Client: An arginine sits amid leucines and a tyrosine on one helix of my target, the cell division protein ZapA from a Bacillota bacterium. I have a 92-residue minibinder for that surface.

The target: MMGAGSLGEAERGVSGPRKNRVTVNIMDEEYTIRADADPEYMKLLAKVVDERVRAALSANPRLARSRAAILACLSFADDLEKLKARYEELMRMVEEAR

The starting binder: SEREERLRRLKRLIARQMGEIFELATSDFFDVARSGSDDFRDLLRNALASFEYNLRKLAKSDNLEQIREVVRDFLKSLFSFMNNIGIEIDPD

Computed backbone of the complex, before any changes:
């Protein structure tokens, strides 16, 4: 019973794979990343990051690339904090509603 | 009645929170869906369908316990989506 899905996932996806080298492109620069994660997932994440950095540059085309990357990081951090806040509020509403 | 009015207000607030959570968790992935595999696009489509189903279920809810069930099902489906795309999330 304990995690028929959990144990099944662990058994099928038994990890211990060698770290993969995944080459991704962000802002027309290549980065090689060693990660345990699925290479296709890492490429998808890189695309997400690229879109966020390009959005910062579109809003202010004179930004240095490093500054655009920092703004993208701040944007991701802000979304994460908002997500945490929305989740906590949802749980509060459900658990404390009258 | 006052009870019915409170329930409607609660459902409206919960629907808003569910929508904001869904958007925050998934919108980046919808933006890059074309770059993903067919399997990834299927996962996105299923996530959206589950979200829409849970919104309809919320609208039909008549008491707090039914509302709690909808929220639980919504969160469960969202965490399933995240796990399936490779984001490991400890449900605890």

Consultant: That stretch mixes greasy and charged side chains, as does the other target helix in the site. Every structure and effect we discuss is a computed prediction about the interface, with nothing measured. Mutations are always in the binder, and each candidate is compared with the working design, the best so far.

Client: What does L24A do in the binder's first helix?

Consultant: It is predicted to weaken binding greatly. Leucine lies against the target's D79, K82 and L83, whereas the alanine candidate has no reliable pose. A lone methyl group probably cannot cover that patch.

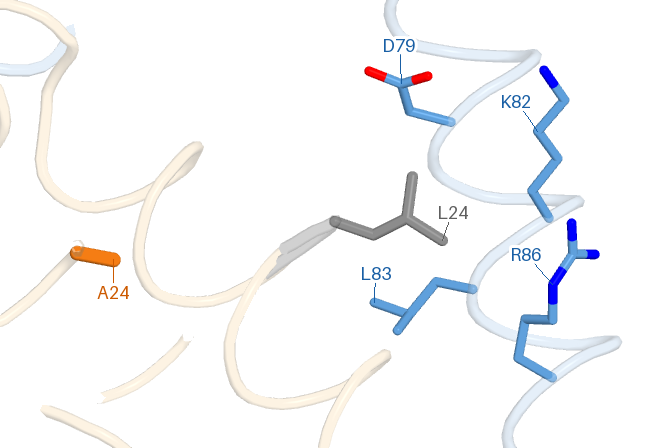
L24A overlaid on the earlier pose beside target D79, K82, L83 and R86, with the old side chain gray, the new one orange and target residues blue. In every panel, a dashed line is a polar contact in that particular model; the description keeps to bonds found in a majority of the models.

Client: And I21E, a turn earlier?

Consultant: Computed binding falls sharply. Isoleucine nestles against the target's L83, R86 and L90, and with glutamate no convincing complex emerges. Despite the nearby arginine, this spot seems too greasy for a charge.

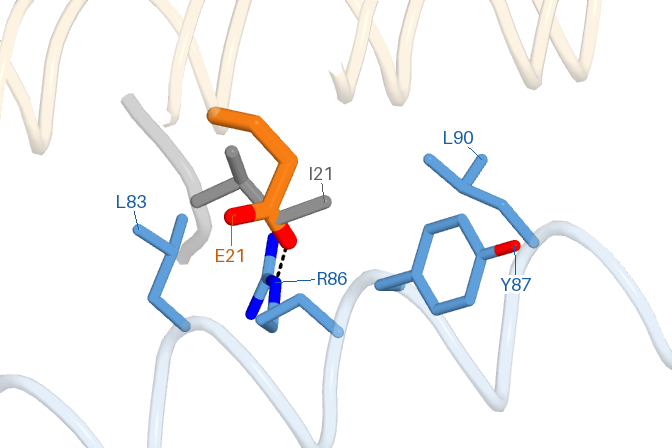
I21E with target L83, R86, Y87 and L90.

Client: How about I85A, in the third helix?

Consultant: That is predicted to weaken binding. Isoleucine only grazes the target's Y41, while alanine meets target A37 in a shifted pose. Binder E20 also stops resting against target R86, so the cost may come from the repositioning.

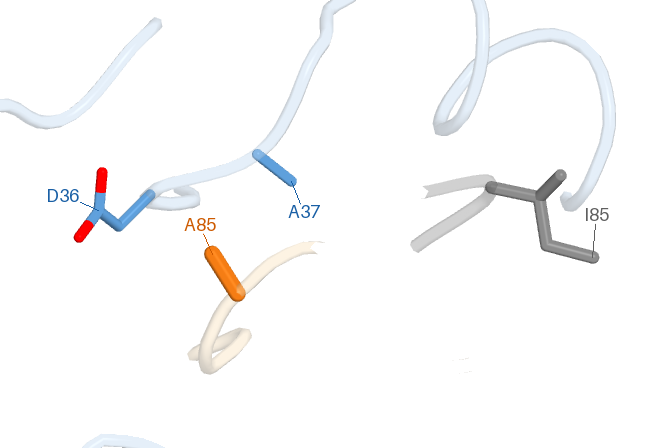
I85A near target D36 and A37, with the old binder overlaid on the new pose.

Client: What about L64I, in that same helix?

Consultant: Computed binding goes up, and this becomes the working design. Both side chains touch the target's A97. Elsewhere, binder Q17 gains a hydrogen bond to target R86, and binder V32 reaches target E51. The different branching may subtly adjust how the binder sits.

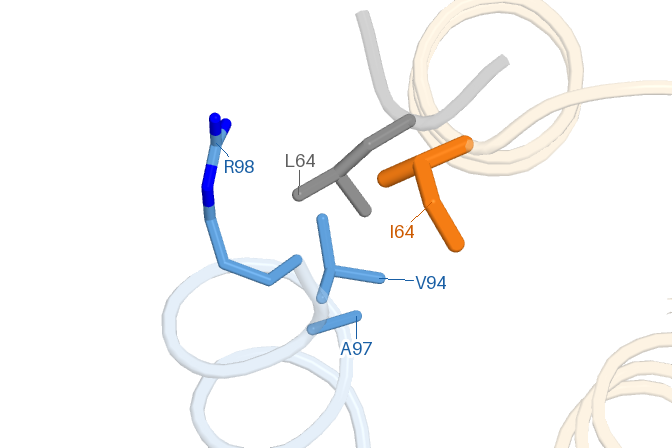
L64I with target V94, A97 and R98.

Client: With I64 in place, what does L75A do?

Consultant: Computed binding goes down. Leucine presses against the target's Y87, which alanine scarcely reaches. The pose moves, bringing binder I21 to Y87 and binder F74 to target L90, while binder Q17 leaves target E89. The new contacts apparently cannot replace leucine's cover of the ring.

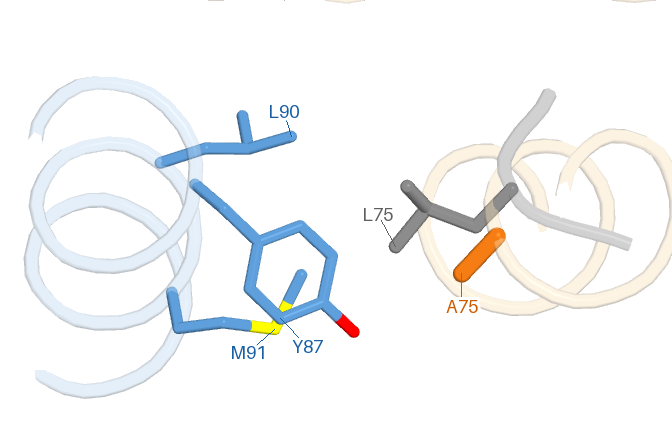
L75A with target Y87, L90 and M91.

Client: And I21E on this working design?

Consultant: Again, it is predicted to weaken binding severely. Isoleucine's fit against target L83, R86 and L90 gives way to an uncertain pose, so I64 does not make the charge tolerable.

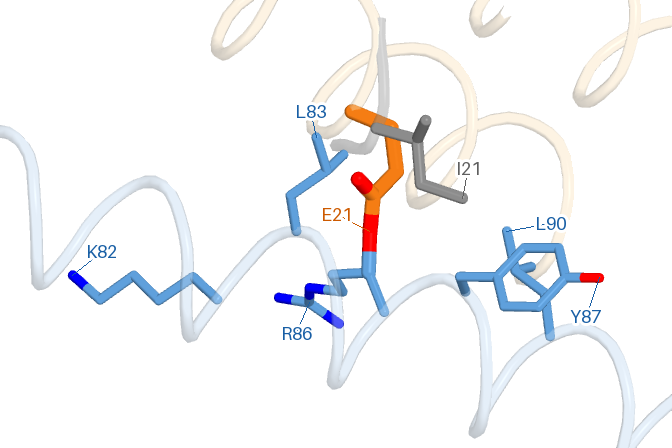
I21E with target K82, L83, R86, Y87 and L90.

Client: What happens with D28L, in the first helix?

Consultant: Computed binding drops steeply. Aspartate touches the target's V48 and forms a salt bridge with R52, though it lies near the like-charged target D79. Leucine leaves no dependable pose, suggesting the bridge is worth more than relief from that repulsion.

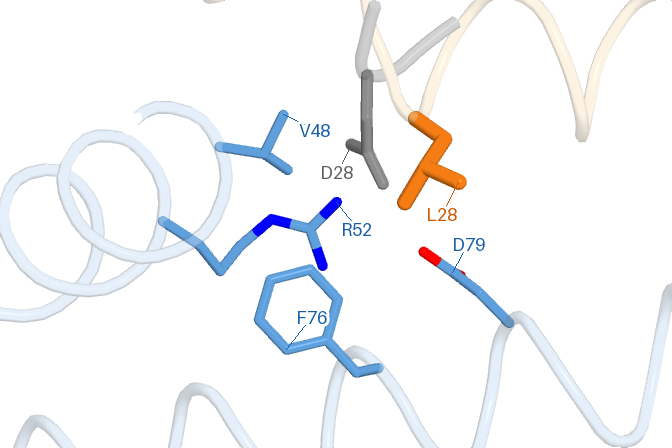
D28L with target V48, R52, F76 and D79.

Client: How does I21T fare?

Consultant: It is predicted to weaken binding considerably, with no trustworthy pose. Threonine branches like isoleucine but is shorter and carries a hydroxyl, probably a poor match for target L83, L90 and the hydrocarbon stem of R86.

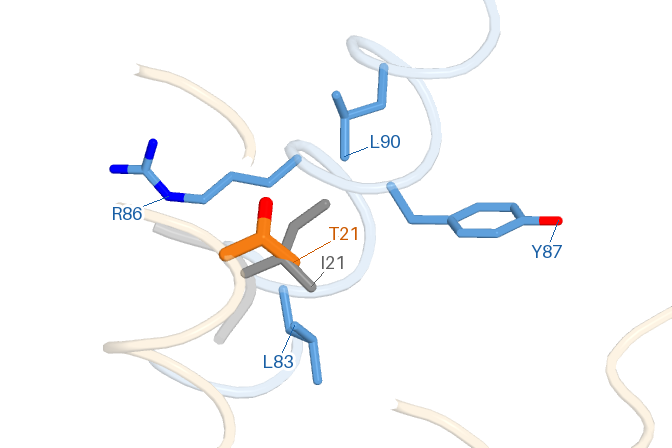
I21T with target L83, R86, Y87 and L90.

Client: And R68Y, in the third helix?

Consultant: Computed binding goes down a long way. Arginine lies on the target's V94 and hydrogen bonds to the backbone of V94 and A97. Tyrosine touches V94 and target R98 but loses those bonds, and binder Q17 loses its bond to target R86. Arginine's reach and donor groups seem suited to this helix end.

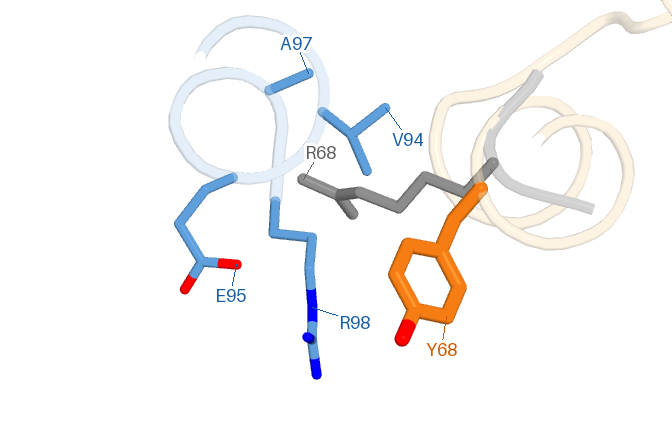
R68Y with target V94, E95, A97 and R98.

Client: What does I21F give?

Consultant: A large fall in computed binding. The ring keeps target L83, R86 and L90 and adds Y87, but other contacts change. Binder I14 trades target L90 for M93, binder L24 loses target D79, and binder V32 loses target E51. The bulk may push its neighbors out of place.

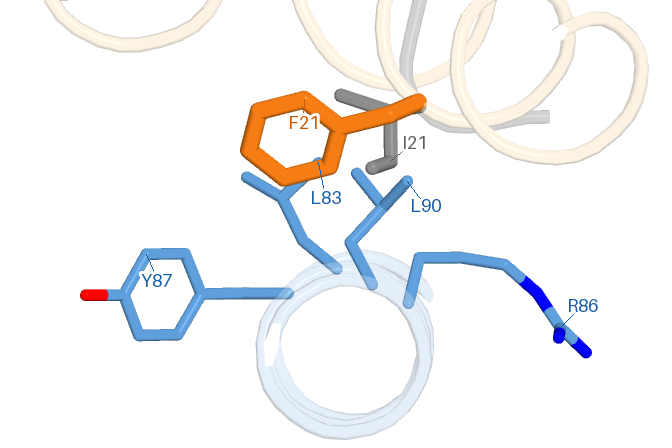
I21F with target L83, R86, Y87 and L90.

Client: How about I14W, earlier in that helix?

Consultant: It is predicted to weaken binding drastically. Isoleucine rests on the target's L90, and the tryptophan candidate finds no clear placement. There is probably too little room for its double ring.

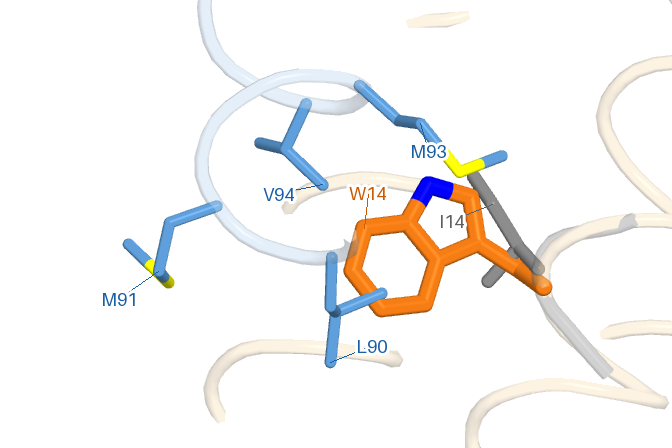
I14W overlaid on the earlier pose beside target L90, M91, M93 and V94.

Client: And F40Y, in the second helix?

Consultant: Computed binding stays about level, so the working design keeps phenylalanine. Either ring lies on the target's L44. Binder V32 exchanges target E51 for L44 and binder S35 leaves target K47, with no evident net benefit.

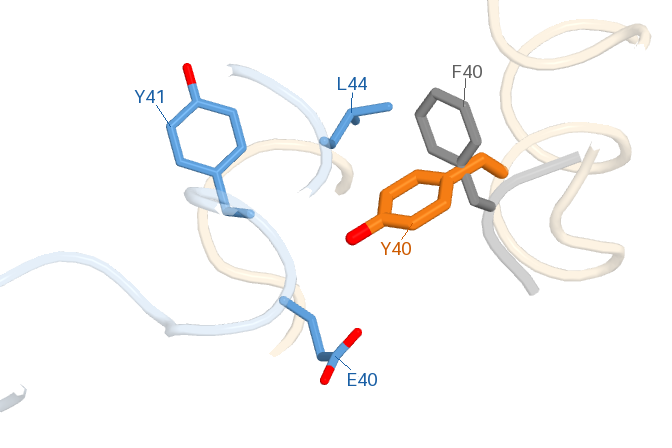
F40Y with target E40, Y41 and L44.

Client: What is the effect of L24Q?

Consultant: Computed binding plunges. Leucine's contacts with target D79, K82 and L83 give way to an unresolved pose. Since alanine fares similarly, the position seems to need both bulk and a nonpolar surface, even beside charged residues.

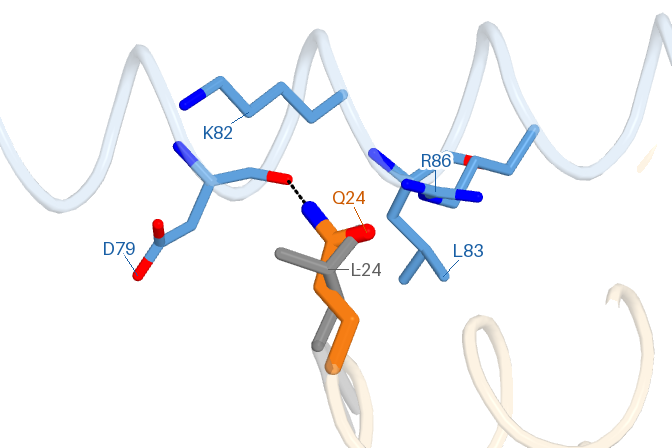
L24Q with target D79, K82, L83 and R86.

Client: And I21V?

Consultant: This is predicted to weaken binding greatly, leaving no credible pose. Valine is just one carbon short of the isoleucine that spans target L83, R86 and L90. Taken with glutamate, threonine and phenylalanine, that suggests a need for precise size and shape as well as greasiness.

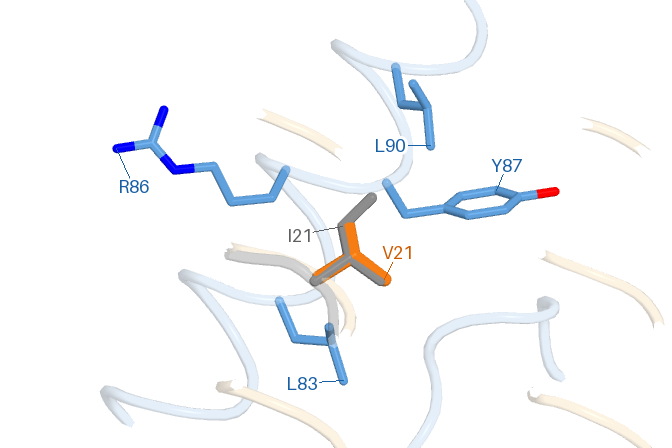
I21V with target L83, R86, Y87 and L90.

Client: What about L10A, near the start of the first helix?

Consultant: Computed binding declines. Leucine brushes the target's M93 and A97, while alanine makes no lasting contact. Binder I14 picks up M93, but hydrogen bonds from binder Q17 to target R86 and binder R68 to target V94 disappear. Leucine may help hold those neighbors in position.

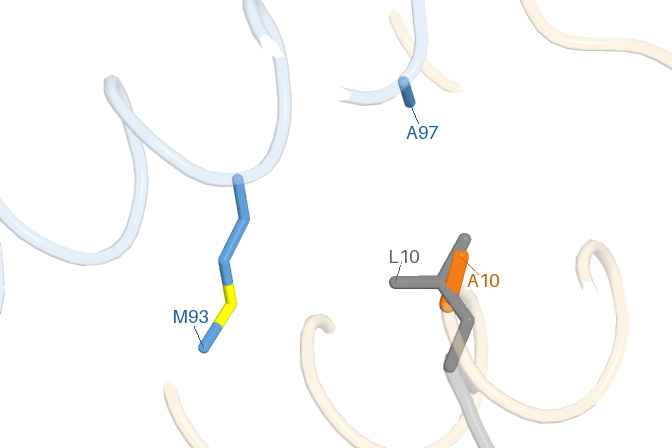
L10A with target M93 and A97.

Client: How does D28N compare?

Consultant: It is predicted to weaken binding substantially. Asparagine still touches target V48, but the salt bridge to R52 becomes a neutral hydrogen bond. Binder V32 gains target L44, while binder L24 and S35 lose target D79 and K47, respectively. As with leucine, the missing charge is the likely cause.

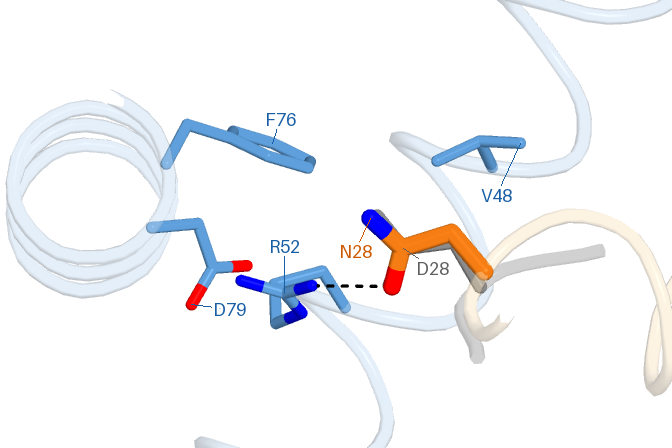
D28N with target V48, R52, F76 and D79.

Client: And F40Q?

Consultant: That is predicted to strengthen binding, and it joins I64 in the working design. Glutamine keeps phenylalanine's contact with target L44 and adds a hydrogen bond to the backbone of target E40. Binder V32 and I85 also settle against L44. The flexible amide may reach a partner that neither ring bonds to.

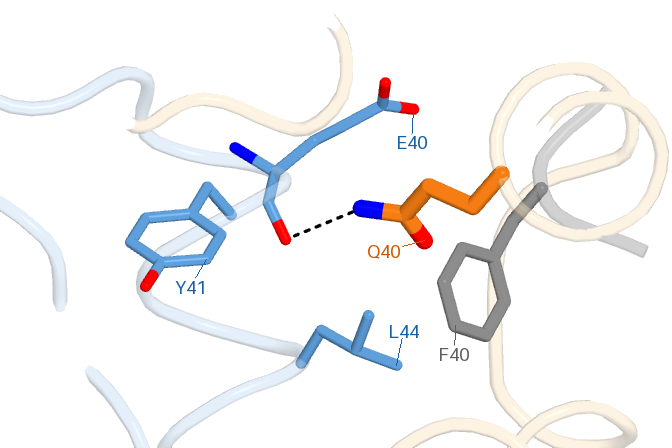
F40Q with target E40, Y41 and L44.

Client: What does I87G do, in the loop after the third helix?

Consultant: Computed binding rises, so glycine is carried forward too. In the preceding design isoleucine has no consistent target contact, and glycine only skims the target's D38. Contacts hardly explain the gain, though a freer backbone might contribute.

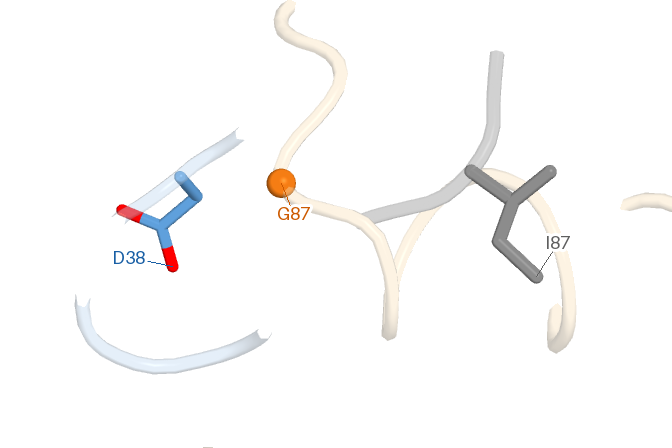
I87G near target D38, with the old binder overlaid on the new pose.

Client: And N84E, in the third helix?

Consultant: Computed binding is essentially unchanged, and asparagine stays. Neither side chain steadily touches the target, so the added charge seems to have no partner there.

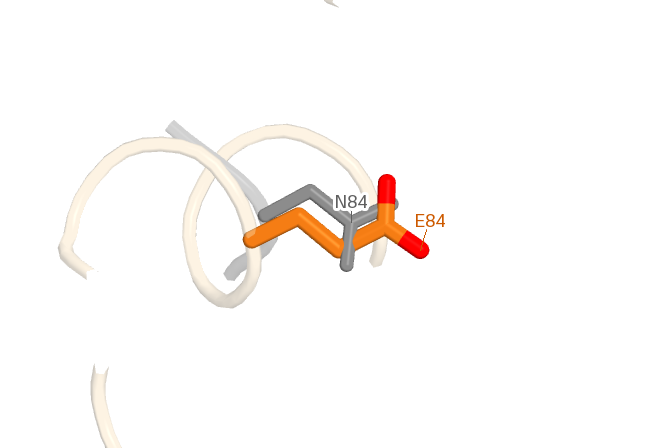
N84E, with no target residue close enough to be drawn.

Client: Which design comes out best overall?

Consultant: The one carrying L64I, F40Q and I87G. Its predicted binding is far stronger than the starting binder's, and its interface is modelled with confidence.

Its sequence: SEREERLRRLKRLIARQMGEIFELATSDFFDVARSGSDDQRDLLRNALASFEYNLRKLAKSDNIEQIREVVRDFLKSLFSFMNNIGGEIDPD

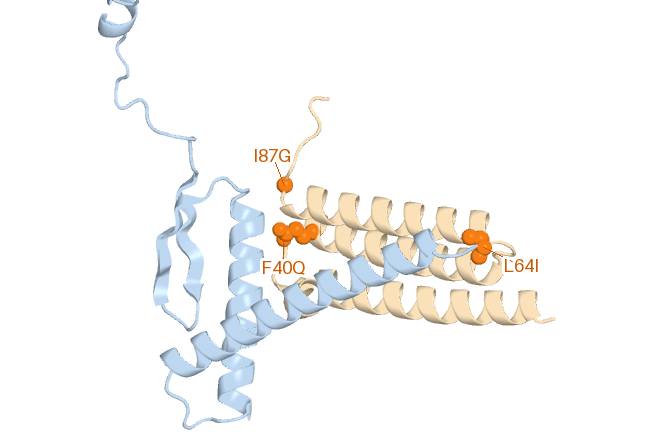
The whole final complex, with the target pale blue, the binder pale orange and side chains that differ from the start as orange spheres.

Client: So what does this target want from a binder?

Consultant: The predictions favor closely fitted aliphatic side chains along the target's L83 to V94 stretch: binder I14, I21 and L24, with L75 covering target Y87. Binder L10 and I85 are worth keeping at the margins, and position 64 does better with isoleucine than leucine.

They also favor well-placed polar groups: binder D28 paired with target R52, binder R68 bonding to the backbone of target V94 and A97, and binder Q40 bonding to the backbone of target E40. In the binder's loop, glycine is preferred to isoleucine at 87.

The changes to avoid, on these predictions, are smaller or polar side chains at binder 21 and 24, bulky rings at 14 and 21, trimming 10, 75 or 85 to alanine, swapping R68 for tyrosine, and removing the negative charge at 28.